A tryptophan on a beta strand is the most distinctive residue of this site on a bacterial YbbR-like domain-containing protein. A proline and a histidine lie nearby, with glycines on the strands and charged residues around them. The binder is a nanobody. All structures and binding effects here are computational predictions, with no experimental measurement behind them.

Target sequence: MRVQTNDPDQPVTQIFVTANVLADIEVTPSLLRFGKDLSFAQVTVKSYVDAPVELREIRTDPHLKATVSAQAIPAHGEVVVSAELIKEKIPEFVKGHVGGLVEITTNLESMPTIHIPIWAQKP

Starting nanobody: DVQLVESGGGLVQAGGSLGLSCAASGTLYTLNMRGWYRQAPGKQREMVATSFKGEPPDYADSAKGRFTISRDNAKNTVYLQMNSLKPEDTAVYYCNYYDFRSFRDSGEYWGQGTQVTVSS

In silico complex, binder last:
């Protein structure tokens, strides 16, 4: 049985049998952070699963567009998830920052949905 | 549903220190951004610091080297340690939690604010 830790002060680390908890999926960096131009952000999604992980559906907030570099993460491989802000769809009430979410559904029972937050901070 | 309570504000002389805390009541998802914002008289609200689990904190230029944000997820609390305070740090300080639990209408919470006044 694998146990995933969500302790914010410790990254998810592979644990051999007794000491460390393995994550099946690792998102690096842990959120899509947009820079000053508010146009584009990327993360790498790595799999530690011995079989391909199917990426089924991408769901986003209306102000986001997201794409994946492949429709499956190869066994012990990775894909890139890219996001763009659709600036005209950002709610008018947002003050100083823009948040949102990219969700990717999978065939993996331990992580049926990969949640990738987005953040854009106005300087 | 979720309520934020700031504490730790007050009056302090220039060069002094204050620690702010902000506790959330209610249920949060594990993925949340916590931050401190401030608004001085006649100015727009501005970011001071933000914290996301697993990432380095982000600071406004005016705060770097003097302020430290930290969080305690077990207590649903975010802190701002403010050192070497200057009169221009005088403002109402607001905590903000952004909870990434669902699309659009969930998860952004603001405190009512706490006054920080730095006398020269």
């Amino acid at each position: 049985m694998r146990v995933q830790t969500n302790d914010p002060d410790q990254p998810v680390t592979q644990i051999f049998v007794t000491a460390n908890v393995l994550a099946d999926i690792e998102v690096t960096p842990s959120l899509l952070r947009f820079g000053k131009d508010l146009s584009f952000a990327q993360v790498t999604v790595k799999s530690y699963v011995d079989a391909p992980v199917e990426l089924r559906e991408i769901r986003t907030d209306p102000h986001l567009k997201a794409t994946v570099s492949a429709q499956a993460i190869p066994a012990h491989g990775e894909v890139v998830v890219s996001a763009e802000l659709i600036k005209e769809k950002i709610p008018e009430f947002v003050k100083g920052h823009v948040g949102g979410l990219v969700e990717i559904t999978t065939n993996l029972e331990s992580m049926p949905t990969i949640h990738i937050p987005i953040w854009a901070q106005k300087p | 549903d979720v309520q934020l309570v700031e504490s730790g504000g007050g009056l302090v002389q220039a060069g002094g220190s204050l620690g702010l805390s902000c506790a959330a009541s209610g249920t949060l998802y594990t993925l949340n951004m916590r931050g401190w914002y401030r608004q001085a008289p006649g100015k727009q609200r501005e970011m001071v610091a933000t914290s996301f689990k697993g990432e380095p904190p982000d600071y406004a230029d005016s705060a770097k080297g003097r302020f430290t944000i930290s969080r305690d997820n077990a207590k649903n609390t975010v802190y701002l340690q403010m050192n070497s305070l200057k009169p221009e740090d005088t403002a109402v300080y607001y905590c903000n939690y952004y909870d990434f639990r669902s699309f659009r209408d969930s998860g952004e919470y603001w405190g009512q604010g706490t006054q920080v006044t730095v006398s020269s």

Numbering runs sequentially along each chain rather than following an antibody scheme. Mutations are always in the nanobody, and each variant is compared with the reference, the leading design at that point.

## M33I and K53N

Combining M33I in CDR1 with K53N in CDR2 gives much lower predicted affinity. Ile33 still meets target Trp119, as the methionine does, and position 53 only grazes target Ser30 either way. Nearby, binder Phe52 shifts from target Ser30 toward Arg33 and Trp119, and binder Thr50 gains a hydrogen bond to target Gln121. The fit may be disturbed, but neither mutation can be blamed alone.

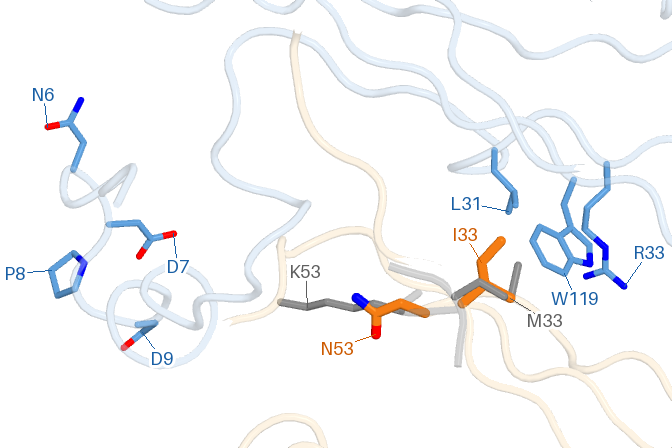
M33I and K53N near target Asp7, Leu31 and Trp119, with old side chains gray, new ones orange and target residues blue. Here and below, any dashes link polar atoms that lie close in one sampled model; the text counts only contacts that most of the models share.

## D58A

With D58A in CDR2, predicted affinity is about the same. The aspartate forms a salt bridge with target Arg33, whereas alanine makes no lasting contact. Surface ion pairs often contribute little because water competes for both charges, which may apply here. The reference keeps Asp58.

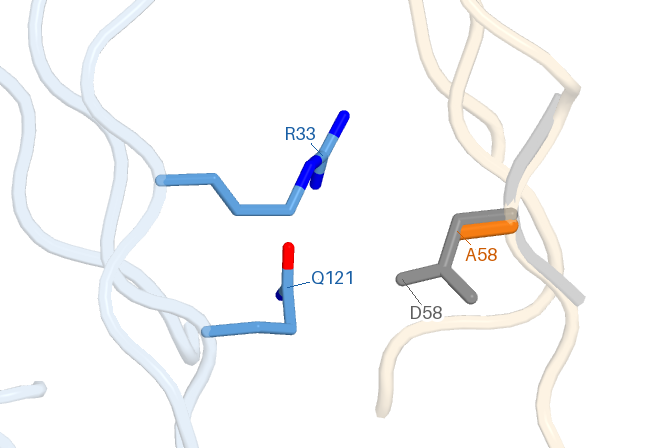
D58A with target Arg33 and Gln121.

## F52G

F52G, also in CDR2, lowers predicted affinity sharply. The phenyl ring lies against target Ser30, Leu31 and Pro117, and with glycine the nanobody cannot be placed reliably. Removing the side chain probably uncovers a largely nonpolar patch.

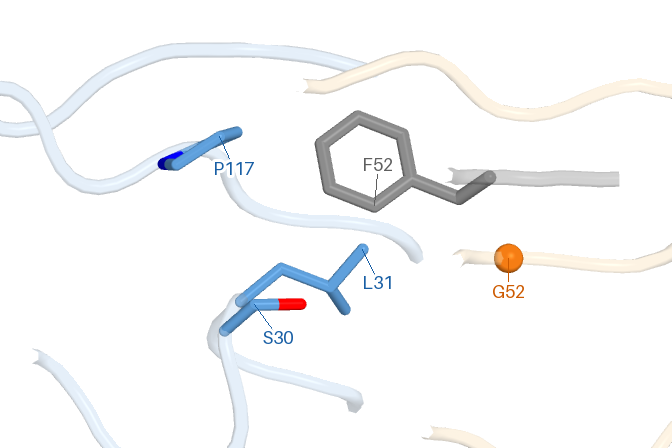
F52G beside target Ser30, Leu31 and Pro117.

## F100H

Predicted affinity is far lower for F100H in CDR3. Binder Phe100 covers target Gly100, Pro117 and Trp119, while the histidine variant has no dependable binding geometry. A smaller, more polar ring is presumably a poor match for this surface.

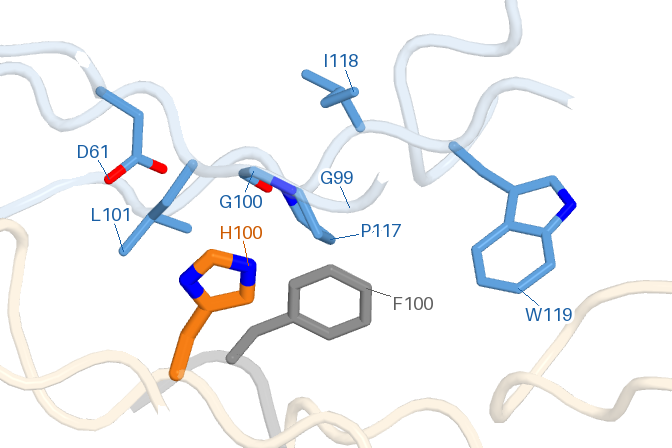
F100H among target Gly100, Pro117 and Trp119.

## F100M

F100M also brings a large drop in predicted affinity. The phenylalanine's contacts again give way to an uncertain complex. Methionine is hydrophobic but flexible, so the two replacements together suggest a need for a broad, flat, nonpolar face.

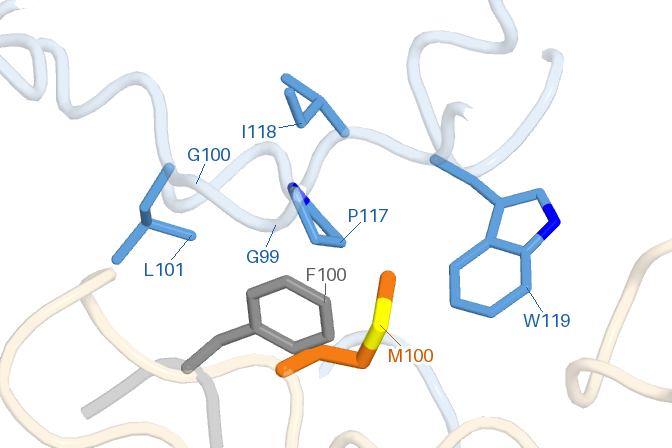
F100M with target Gly100, Pro117 and Trp119.

## F52V

For F52V, predicted affinity is much lower, and no trustworthy complex emerges. Valine keeps the hydrophobic character but is probably too short to span target Ser30, Leu31 and Pro117 as the ring does.

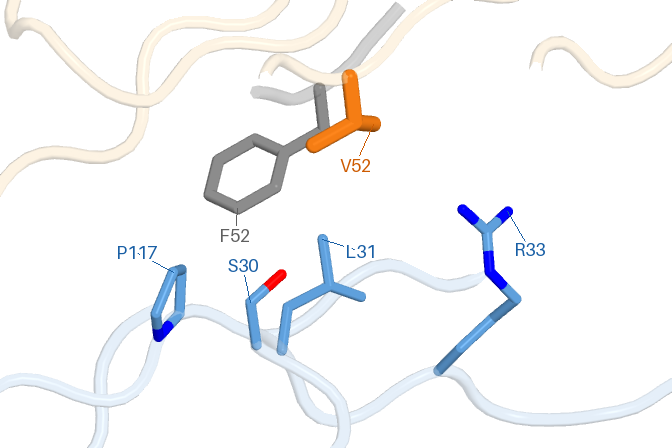
F52V near target Ser30, Leu31 and Pro117.

## F103K

F103K in CDR3 leaves predicted affinity essentially unchanged. The phenylalanine rests against target Arg59, Asp61, Leu101 and Glu103, while lysine finds no stable partner. A ring on this mostly charged patch apparently adds little despite its contacts. The reference stays as it is.

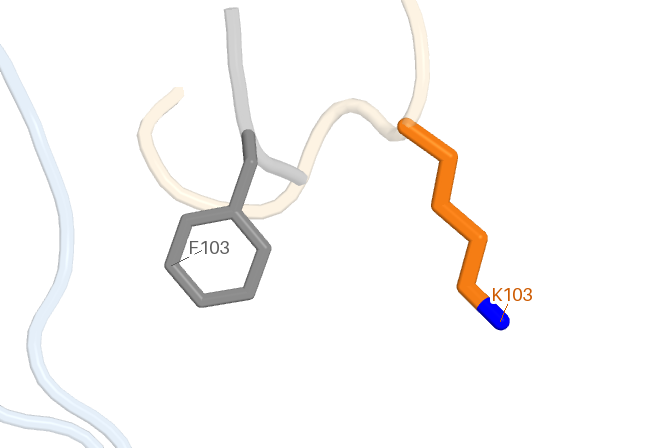
F103K, with the old binder superimposed on the new pose and no target residue close enough to draw.

## Y98G

Predicted affinity falls steeply with Y98G in CDR3. The tyrosine lies over target Gly99 and Trp119, and without it the binding orientation is unresolved. Target glycines leave the backbone accessible to flat rings, so the mutation likely removes a close fit, and it may also loosen CDR3.

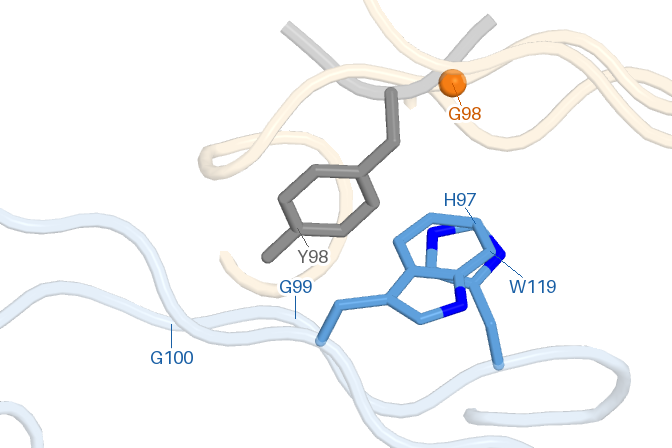
Y98G beside target His97, Gly99 and Trp119.

## F52W

F52W is predicted to have far lower affinity. Tryptophan retains the contact with target Leu31 but loses Ser30 and Pro117. Since glycine and valine fare poorly too, this position seems to need phenylalanine's particular size and shape.

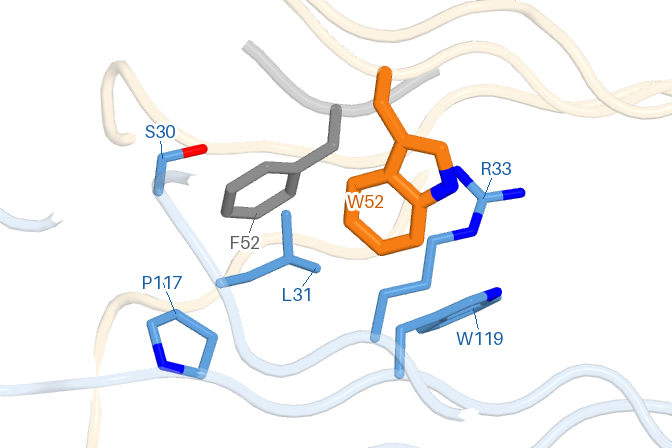
F52W with target Ser30, Leu31, Pro117 and Trp119.

## R104G

R104G in CDR3 raises predicted affinity. The arginine only brushes target Asp61, whereas glycine hydrogen-bonds to it through the backbone. Binder Glu55 also gains contact with target Pro29. Glycine's conformational freedom may let the loop turn its backbone toward the carboxylate. This variant becomes the reference.

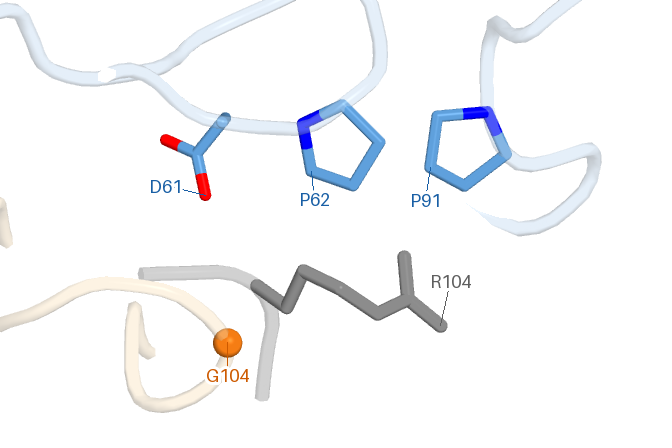
R104G near target Asp61 and Pro62.

## L31F and M33K

Together, L31F and M33K in CDR1 make predicted affinity much lower. In the reference, binder Leu31 touches target Pro117 and binder Met33 touches Trp119, but the variant has no reliable placement. Added bulk or a partly buried charge could be responsible, and this pair cannot separate them.

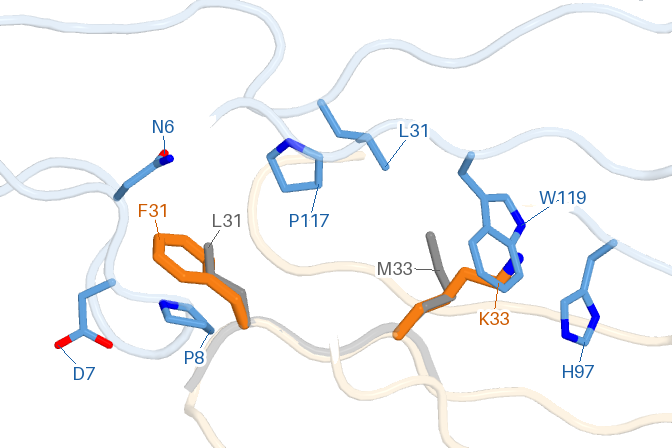
L31F and M33K, overlaid on the earlier design's pose, near target Pro117 and Trp119.

## T30D and Y98L

Predicted affinity is lower with T30D in CDR1 plus Y98L in CDR3. Binder position 30 has no persistent contact before or after. Leu98 still reaches target Trp119 but loses Gly99, and binder Phe100 slips off Trp119. That points toward the missing tyrosine ring, consistent with Y98G, although T30D may contribute.

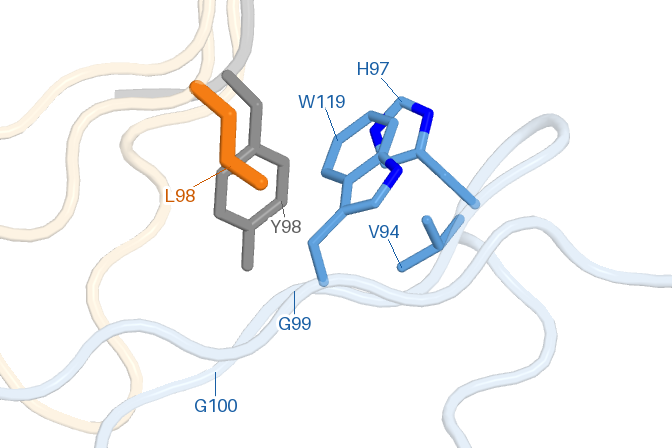
Y98L with target Gly99, Gly100 and Trp119.

## L31F and M33I

Pairing L31F with M33I reduces predicted affinity greatly. Binder Phe31 still meets target Pro117 and Ile33 still meets Trp119, so the contacts do not explain the loss. Each mutation has also appeared in another unfavorable pair, but neither has been tested alone.

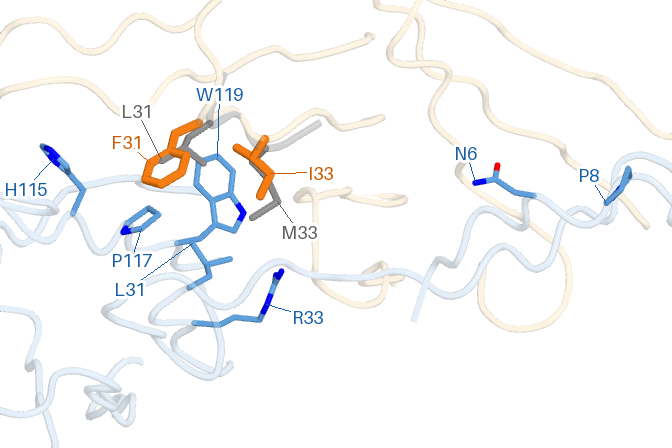
L31F and M33I near target Leu31, Pro117 and Trp119.

## E108D

Predicted affinity is higher for E108D in CDR3. The glutamate lies against target His97 and hydrogen-bonds to it. Aspartate keeps that bond and adds a salt bridge to target Lys95, while framework Tyr37 gains contact with target Gly96. The shorter side chain may position the same charge better. E108D joins R104G in the reference.

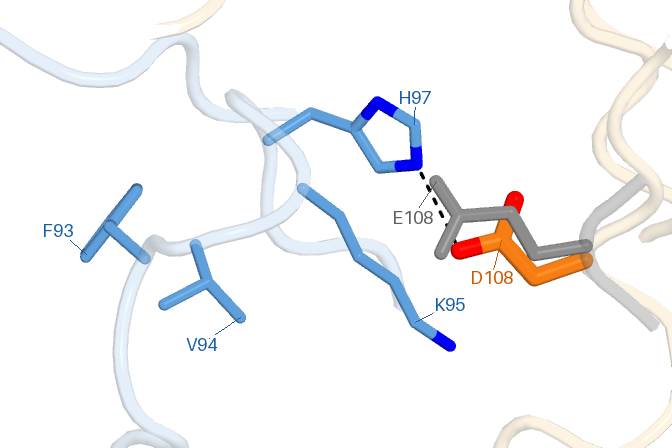
E108D beside target Lys95 and His97.

## F103P and S106H

The CDR3 pair F103P and S106H gives higher predicted affinity. Proline keeps the phenylalanine's contacts with target Arg59, Thr60, Asp61 and Glu103 but gives up Leu101. His106, replacing a serine with no regular partner, hydrogen-bonds to target Asp61 and rests against it, Gly100 and Leu101. Binder Tyr98 also gains a hydrogen bond to the backbone of target Gly99. Proline may stiffen the loop while histidine extends the interface, but their contributions cannot be separated. Both are carried forward.

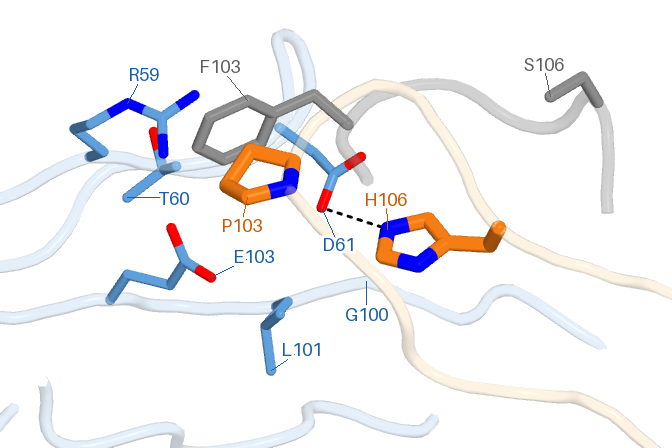
F103P and S106H among target Arg59, Asp61, Leu101 and Glu103.

## Y29F

Y29F in CDR1 makes no appreciable difference to predicted affinity. The tyrosine barely reaches target Gln10 and phenylalanine has no consistent contact, so the hydroxyl seems to matter little. Tyr29 stays.

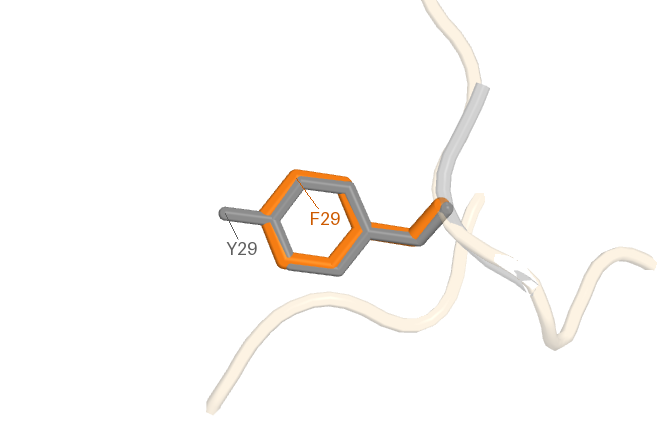
Y29F, with no target residue near enough to be shown.

## What this target wants

The best design carries F103P, R104G, S106H and E108D, all in CDR3. Its predicted affinity is much higher than the starting nanobody's, and its interface is modelled with confidence.

Final nanobody: DVQLVESGGGLVQAGGSLGLSCAASGTLYTLNMRGWYRQAPGKQREMVATSFKGEPPDYADSAKGRFTISRDNAKNTVYLQMNSLKPEDTAVYYCNYYDFRSPGDHGDYWGQGTQVTVSS

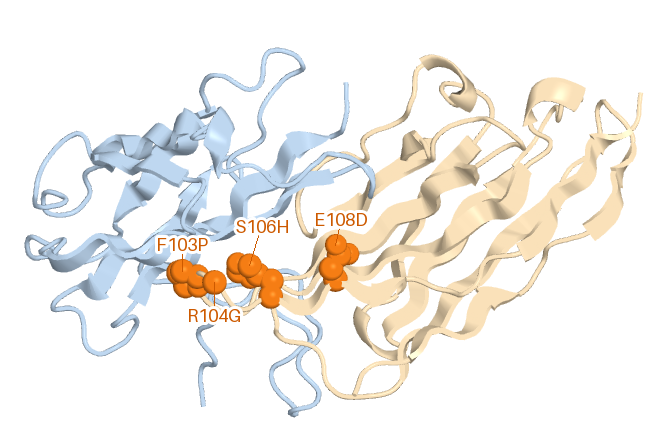
The final complex, with the target pale blue, the binder pale orange and side chains that differ from the start as orange spheres.

The predictions favor a closely fitted aromatic core: binder Phe52 against target Leu31 and Pro117, Tyr98 over target Gly99 and Trp119, and Phe100 across target Gly100, Pro117 and Trp119. Binder Leu31 and Met33 flank this core and are best retained, though the evidence comes only from paired mutations.

At the polar edges, the predictions favor well-placed hydrogen bonds. Target Asp61 suits the backbone of binder Gly104 and the side chain of His106, with Pro103 alongside. Target His97 suits the short acidic Asp108, whose salt bridge to target Lys95 does not persist in the final model. Binder positions 29, 58 and 103 tolerate the single replacements tried.

The changes to avoid, on these predictions, are shrinking or enlarging binder Phe52, removing the ring of Tyr98, and making Phe100 polar or flexible.